A minibinder against a Mesorhizobium TIR domain protein

The target is the CD-NTase-associated protein 12/Pycsar effector TIR domain-containing protein of an unclassified Mesorhizobium, possibly just one domain of it: MGGGSGGSYTPINIDAITAAANERIQSAFKEERSILFVCNSADQNELQDRIKKSEALKKRPFDISTEGDAAVDKKAASAALVILFSNKSDDHSHINNAIVSASAHKKQSIYVKGDEAQTIPQYVAQFRVRTVSWSALLEILA

The starting design is a minibinder of 77 residues: SNLTPAERAEKREYIEYKIRALKAMLENLEENLEIVAAQMAAQGDSEALRRQRRMFQRQYREKARELRAYQRELARV

The site is largely helical, and the binder meets it with helix 1. At one end, binder Y17 rests against target D73, and binder R20 forms a salt bridge with the same residue. In the middle, binder A24 lies against target S103 and A104, and binder M25 against target V100 and Y123. Further along, binder E27 pairs with target K106, while binder N28, E31, N32 and I35 engage the target stretch Q126, F127 and R128.

All structures and binding effects described here are predicted by computation, and none has been measured. Substitutions always refer to the binder, and each mutant is made from the running best and compared with it.

Mutant 1. What A21I, E47P and E62Q do together is greatly boost predicted binding. On helix 1, A21 only grazes target V100, whereas the larger isoleucine sits firmly against it. The pose shifts, and binder R20 gains contact with target H105. Positions 47 and 62, on helix 2, have no lasting target contact before or after. Better nonpolar filling beside V100 is the likeliest explanation, though no substitution is tested alone. All three are carried forward.

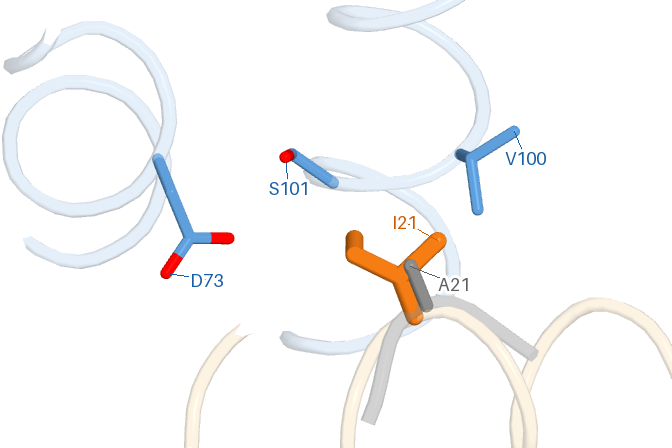
A21I near target D73, V100 and S101, with the old side chain gray, the new one orange and target residues blue. These views use one predicted model apiece and draw its polar contacts as dashes; only those that persist from model to model count as bonds in the text.

Mutant 2. With Y17R and N32H, interaction with the target is predicted to be strongly disfavoured. In the running best, Y17 lies against target D73, and N32 hydrogen-bonds to target R128 and the backbone of Q126. The mutant cannot be placed reliably, so its contacts are unknown. A histidine ring may be unable to reproduce the bonding geometry of the small amide.

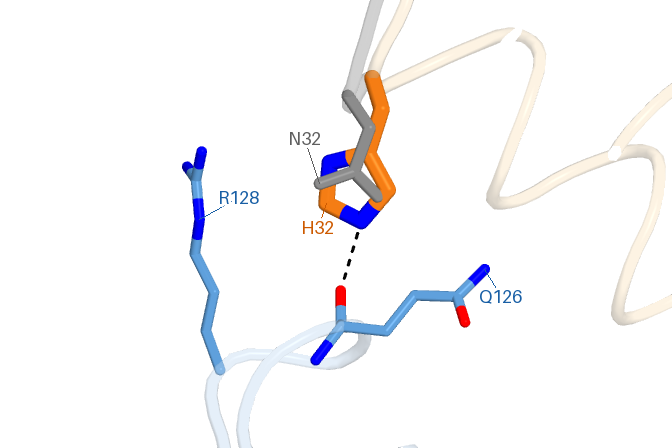
N32H beside target Q126 and R128.

Mutant 3. As a variant of the running best, I21T with R76A is a much weaker binder by prediction. Threonine still contacts target V100, but it is smaller than isoleucine and brings a hydroxyl to a nonpolar surface, which probably costs burial. Position 76, on helix 2, makes no sustained target contact in either form.

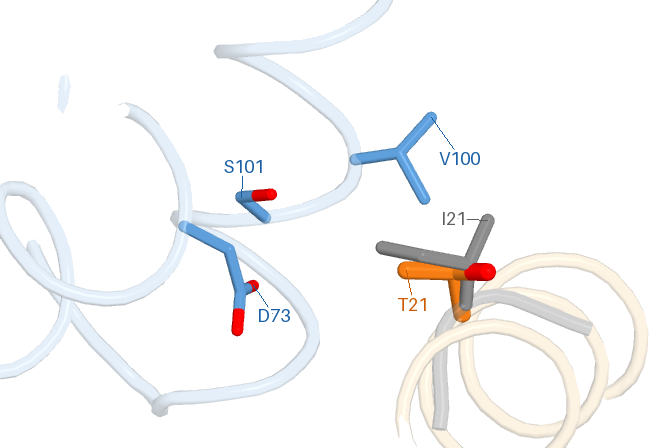
I21T with target D73, V100 and S101.

Mutant 4. The variant with A24R and F56Y is expected to bind less tightly than the running best. Arginine keeps the alanine's contact with target A104 and adds contact and a hydrogen bond with S103, but brings its positive charge near target R128. Binder E27 loses its salt bridge to K106, and binder N28 trades a hydrogen bond to Q126 for one to R128. Position 56 stays clear of the target. Repulsion and disturbed neighbours plausibly outweigh the new bonds.

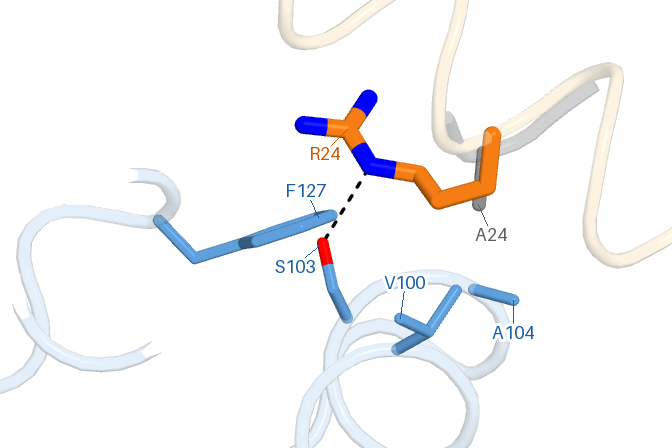
A24R among target V100, S103, A104 and F127.

Mutant 5. The modelled effect of L22T and A69M is to boost binding. Neither position, on helix 1 and helix 2 respectively, is in steady contact with the target before or after. Elsewhere, binder M25 now reaches target F127, and binder F56 settles against target Q126. The benefit therefore seems indirect, perhaps a change in how the helices sit together. Both substitutions join the running best.

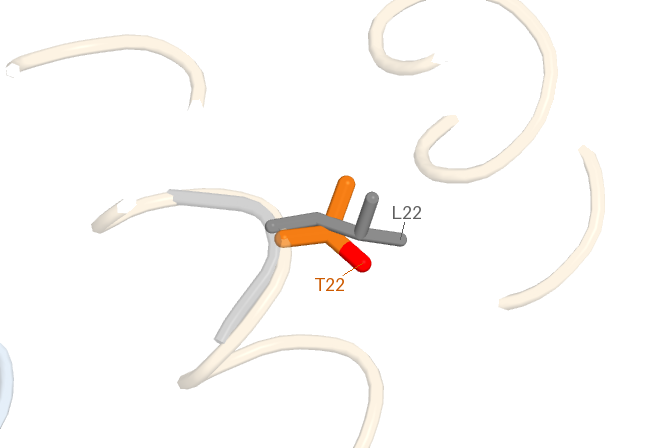
L22T, with no target residue near enough to be drawn.

Mutant 6. Under A24G, I35L and F56V, the predicted interaction is heavily disfavoured. The original side chains touch target A104, R128 and Q126 respectively, and the mutant yields no trustworthy pose. Glycine removes a methyl group and tends to loosen a helix, leucine changes the branching, and valine lacks the ring's reach. Any of these could contribute.

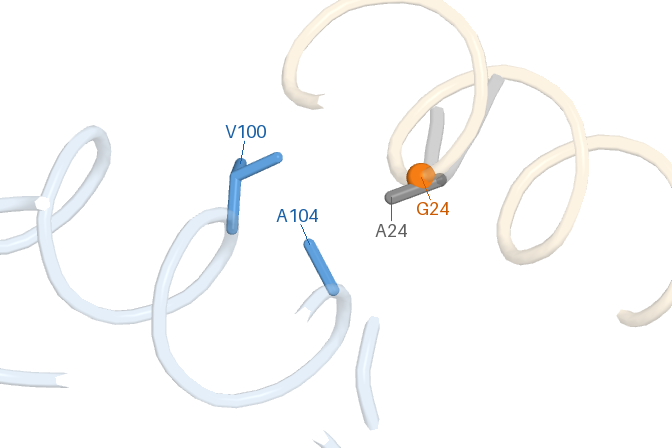
A24G near target V100 and A104, with the variant superimposed on the earlier pose.

Mutant 7. The R20I and I21V variant is computed to be a far weaker binder. R20 pairs with target D73 and lies along A104 and H105, whereas isoleucine merely brushes A104. Valine at 21 keeps target V100 but loses S101, and binder F56 leaves target Q126. Both replacements are shorter, and the lost charge pair probably adds to the lost surface.

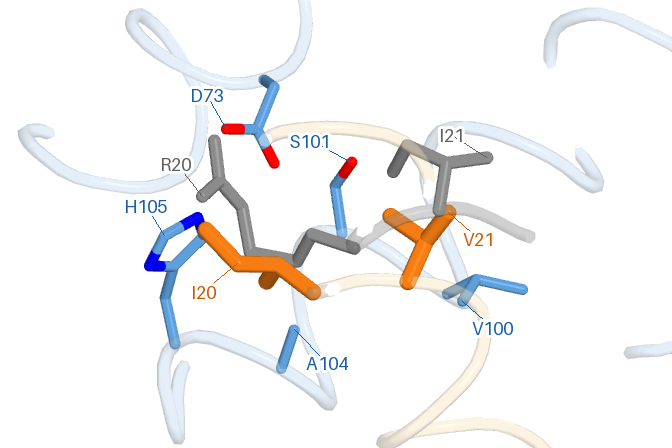
R20I and I21V facing target D73, V100, S101, A104 and H105.

Mutant 8. The mutant carrying M25V, L29T and F56I is predicted to bind much less tightly. The long, flexible M25 spans target V100, Y123 and F127, but valine reaches only V100. Position 29 skims target Q126 in both forms, while isoleucine at 56 gives up the ring's contact with it. Binder R20 also loses A104 and H105, and binder I21 loses S101. Shortening these side chains appears to unseat their neighbours too.

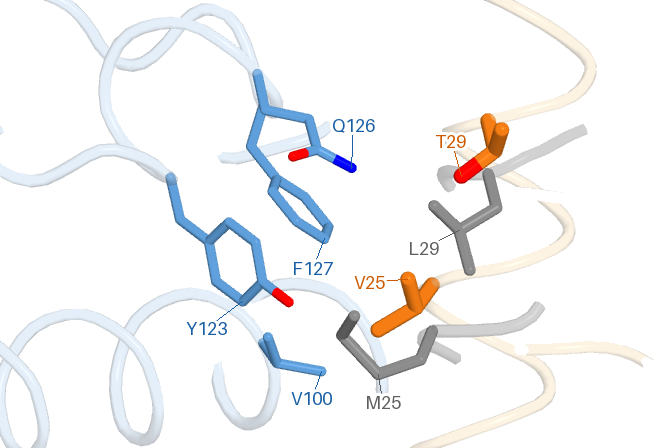
M25V and L29T with target V100, Y123, Q126 and F127.

Mutant 9. What R20I and N32R do is sharply reduce predicted binding. Isoleucine again forfeits the salt bridge to target D73. Arginine at 32 loses the asparagine's hydrogen bonds to Q126 and R128 and sets a like charge beside R128. Binder I21 and F56 also lose target S101 and Q126. Charge matching seems to suffer at both ends of the site.

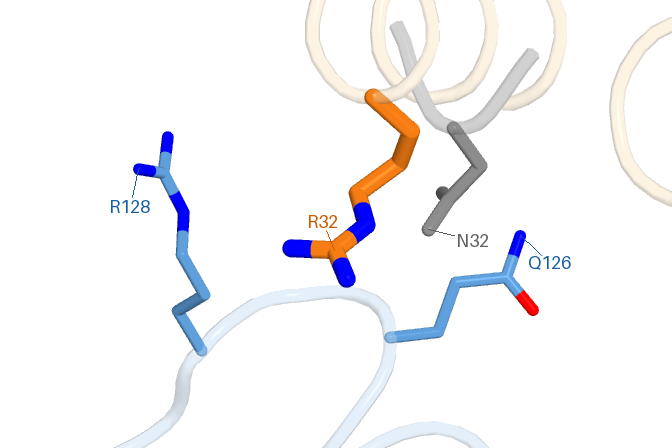
N32R next to target Q126 and R128.

Mutant 10. With I21L and T22L, the modelled interaction is disfavoured. Leucine at 21 retains target V100 but not S101, suggesting that shape matters as well as size. T22L undoes a substitution from mutant 5 at a position off the interface, and it may share in the loss.

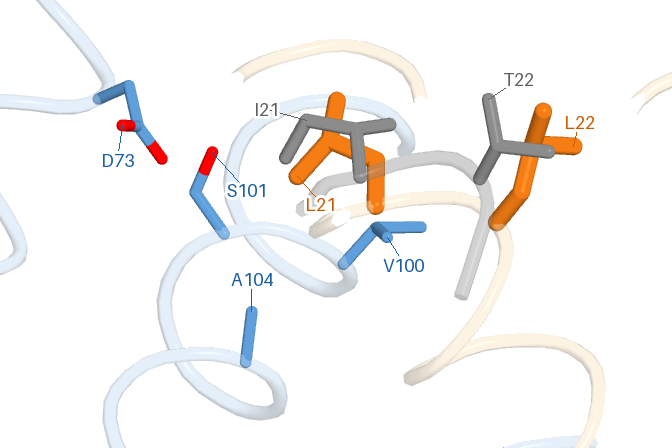
I21L and T22L near target D73, V100, S101 and A104.

Mutant 11. Combining N28Y, L29F and I35V gives a much weaker predicted binder. N28 hydrogen-bonds to both the backbone and side chain of target Q126 and rests against F127. L29 grazes Q126, and I35 lies against R128. No dependable pose emerges for the mutant. Tyrosine is probably too bulky to replace the amide, although the other substitutions may also matter.

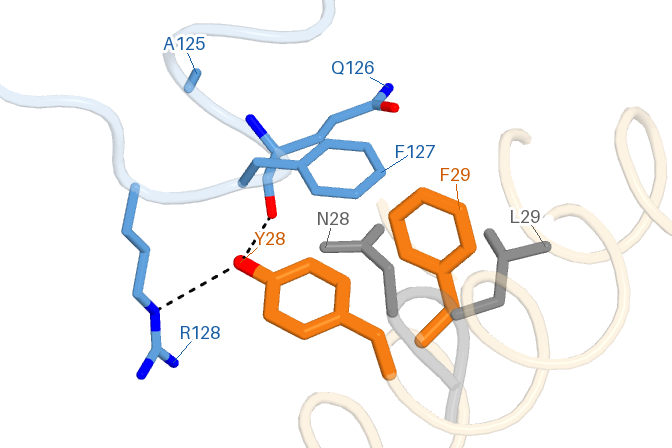
N28Y and L29F by target A125, Q126, F127 and R128.

Mutant 12. The Y17N, A24T and N32Q variant is expected to bind far less tightly. It removes the ring beside target D73, puts a branched side chain next to A104, and lengthens the amide that bonds to Q126 and R128. Its placement is uncertain, so crowding at 24 and misplaced hydrogen bonds at 32 remain only possibilities.

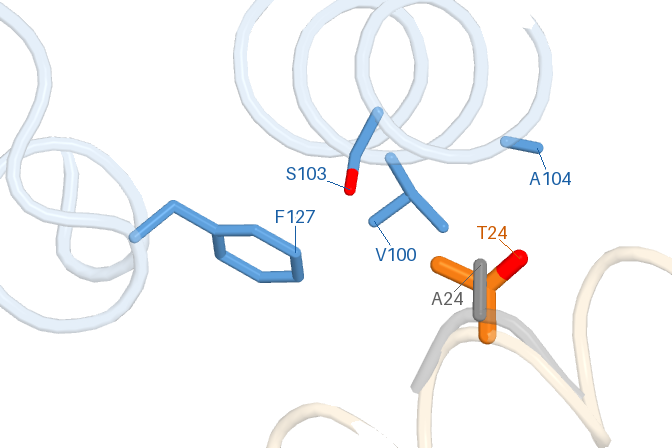
A24T with target V100, S103, A104 and F127, the variant overlaid on the earlier pose.

Mutant 13. Together, E13K and I35V greatly reduce computed binding. In the running best, E13 on helix 1 forms a salt bridge with target K74, and I35 leans on target R128. The mutant has no reliable pose. Lysine would be expected to turn attraction to K74 into repulsion, and valine offers R128 less surface.

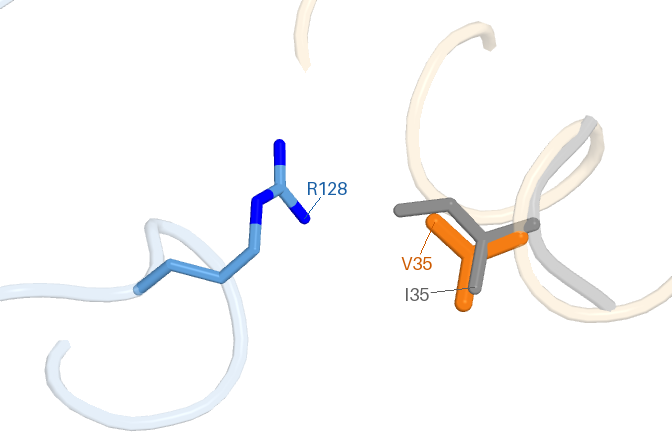
I35V beside target R128, with the variant placed on the earlier pose.

Mutant 14. Under R20Q, N28S and Q59M, interaction is predicted to be strongly disfavoured. Glutamine lacks the charge that pairs R20 with target D73, and serine may be too short for the bonds N28 makes to Q126. Q59, on helix 2, only brushes target Q122 and Q126. The pose is unresolved, but the first two changes are the more plausible causes.

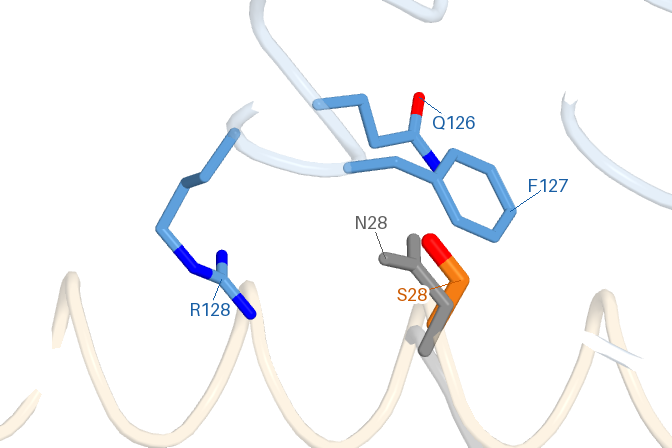
N28S near target Q126, F127 and R128, with the variant set on the earlier pose.

Mutant 15. As a variant of the running best, I21F with V36T is a stronger predicted binder. Phenylalanine keeps target V100 and exchanges the contact with S101 for one with N97. Position 36, on helix 1, has no lasting target contact either way. The broad ring may cover this patch better, though its effect is not isolated. Both substitutions are carried forward.

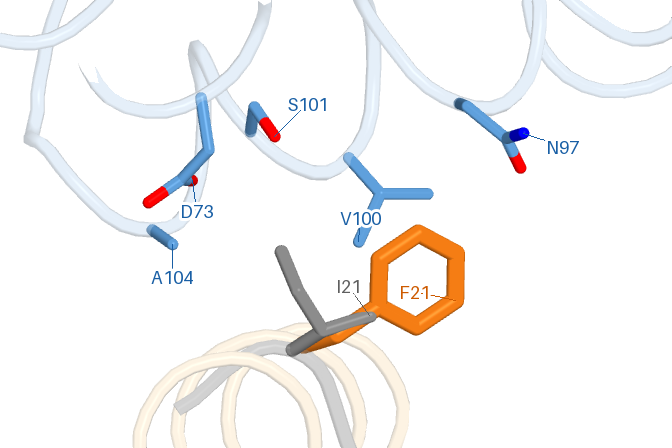
I21F among target D73, N97, V100, S101 and A104.

Mutant 16. The A24Y and E27H variant is modelled as binding much less tightly. A24 fits closely against target A104, and E27 pairs with target K106. The mutant cannot be positioned with confidence. Tyrosine probably finds too little room, and histidine supplies no negative charge for the lysine.

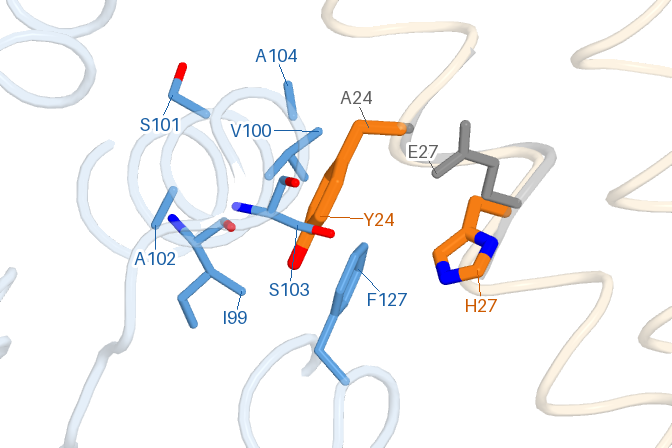
A24Y and E27H near target V100, S103, A104 and F127, with the variant overlaid on the earlier pose.

Mutant 17. What E27W and Q59L do is cut predicted binding severely. Tryptophan gives up the salt bridge to target K106 and instead lies across S103, K106, K107 and Q108. The binder adopts a different pose, in which position 59 grazes target R128 rather than Q126. The broader contact apparently does not make up for the charge pair and the original alignment.

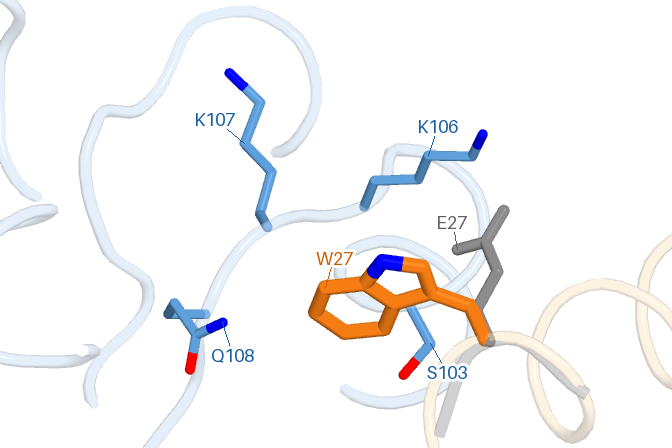
E27W with target S103, K106, K107 and Q108, the old binder superimposed on the new pose.

The best design overall is mutant 15, which differs from the start by A21F, L22T, V36T, E47P, E62Q and A69M. It is predicted to bind far better than the starting design, and its modelled interface is confident: SNLTPAERAEKREYIEYKIRFTKAMLENLEENLEITAAQMAAQGDSPALRRQRRMFQRQYRQKARELRMYQRELARV

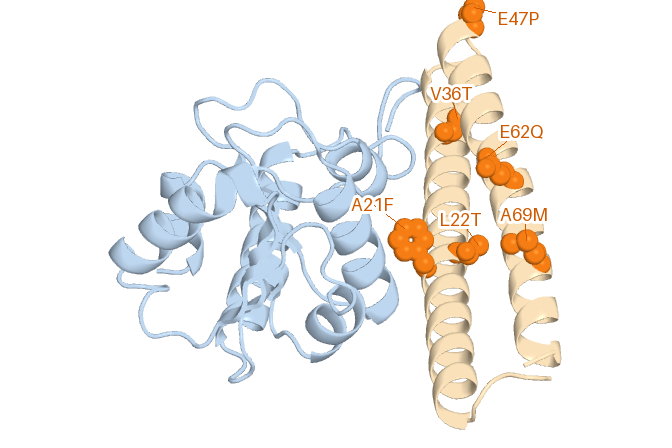
The whole final complex, with the target pale blue, the binder pale orange and side chains that differ from the start as orange spheres.

The predictions favour a helix with a nonpolar centre flanked by matched charges, although every mutant combines substitutions and single-position preferences are inferred. At the centre, binder position 21 suits a large nonpolar side chain against target V100, with phenylalanine, which also reaches N97, in the best design. Position 25 suits a long one such as methionine, spanning V100, Y123 and F127, and position 24 suits alanine against A104. The favoured charge pairs are binder E13 with target K74, R20 with D73, E27 with K106, and E31, which is never varied, with R128. Asparagines at 28 and 32 supply the hydrogen bonds to target Q126 and R128, while binder Y17, I35 and F56 add surface against D73, R128 and Q126.

The predictions disfavour removing or reversing those charges, bringing arginine near target R128, enlarging position 24 or reducing it to glycine, shortening 21 or 25, and replacing either asparagine. Positions away from the target, such as 22 and 69, are worth exploring because they may help to seat the residues that do touch it.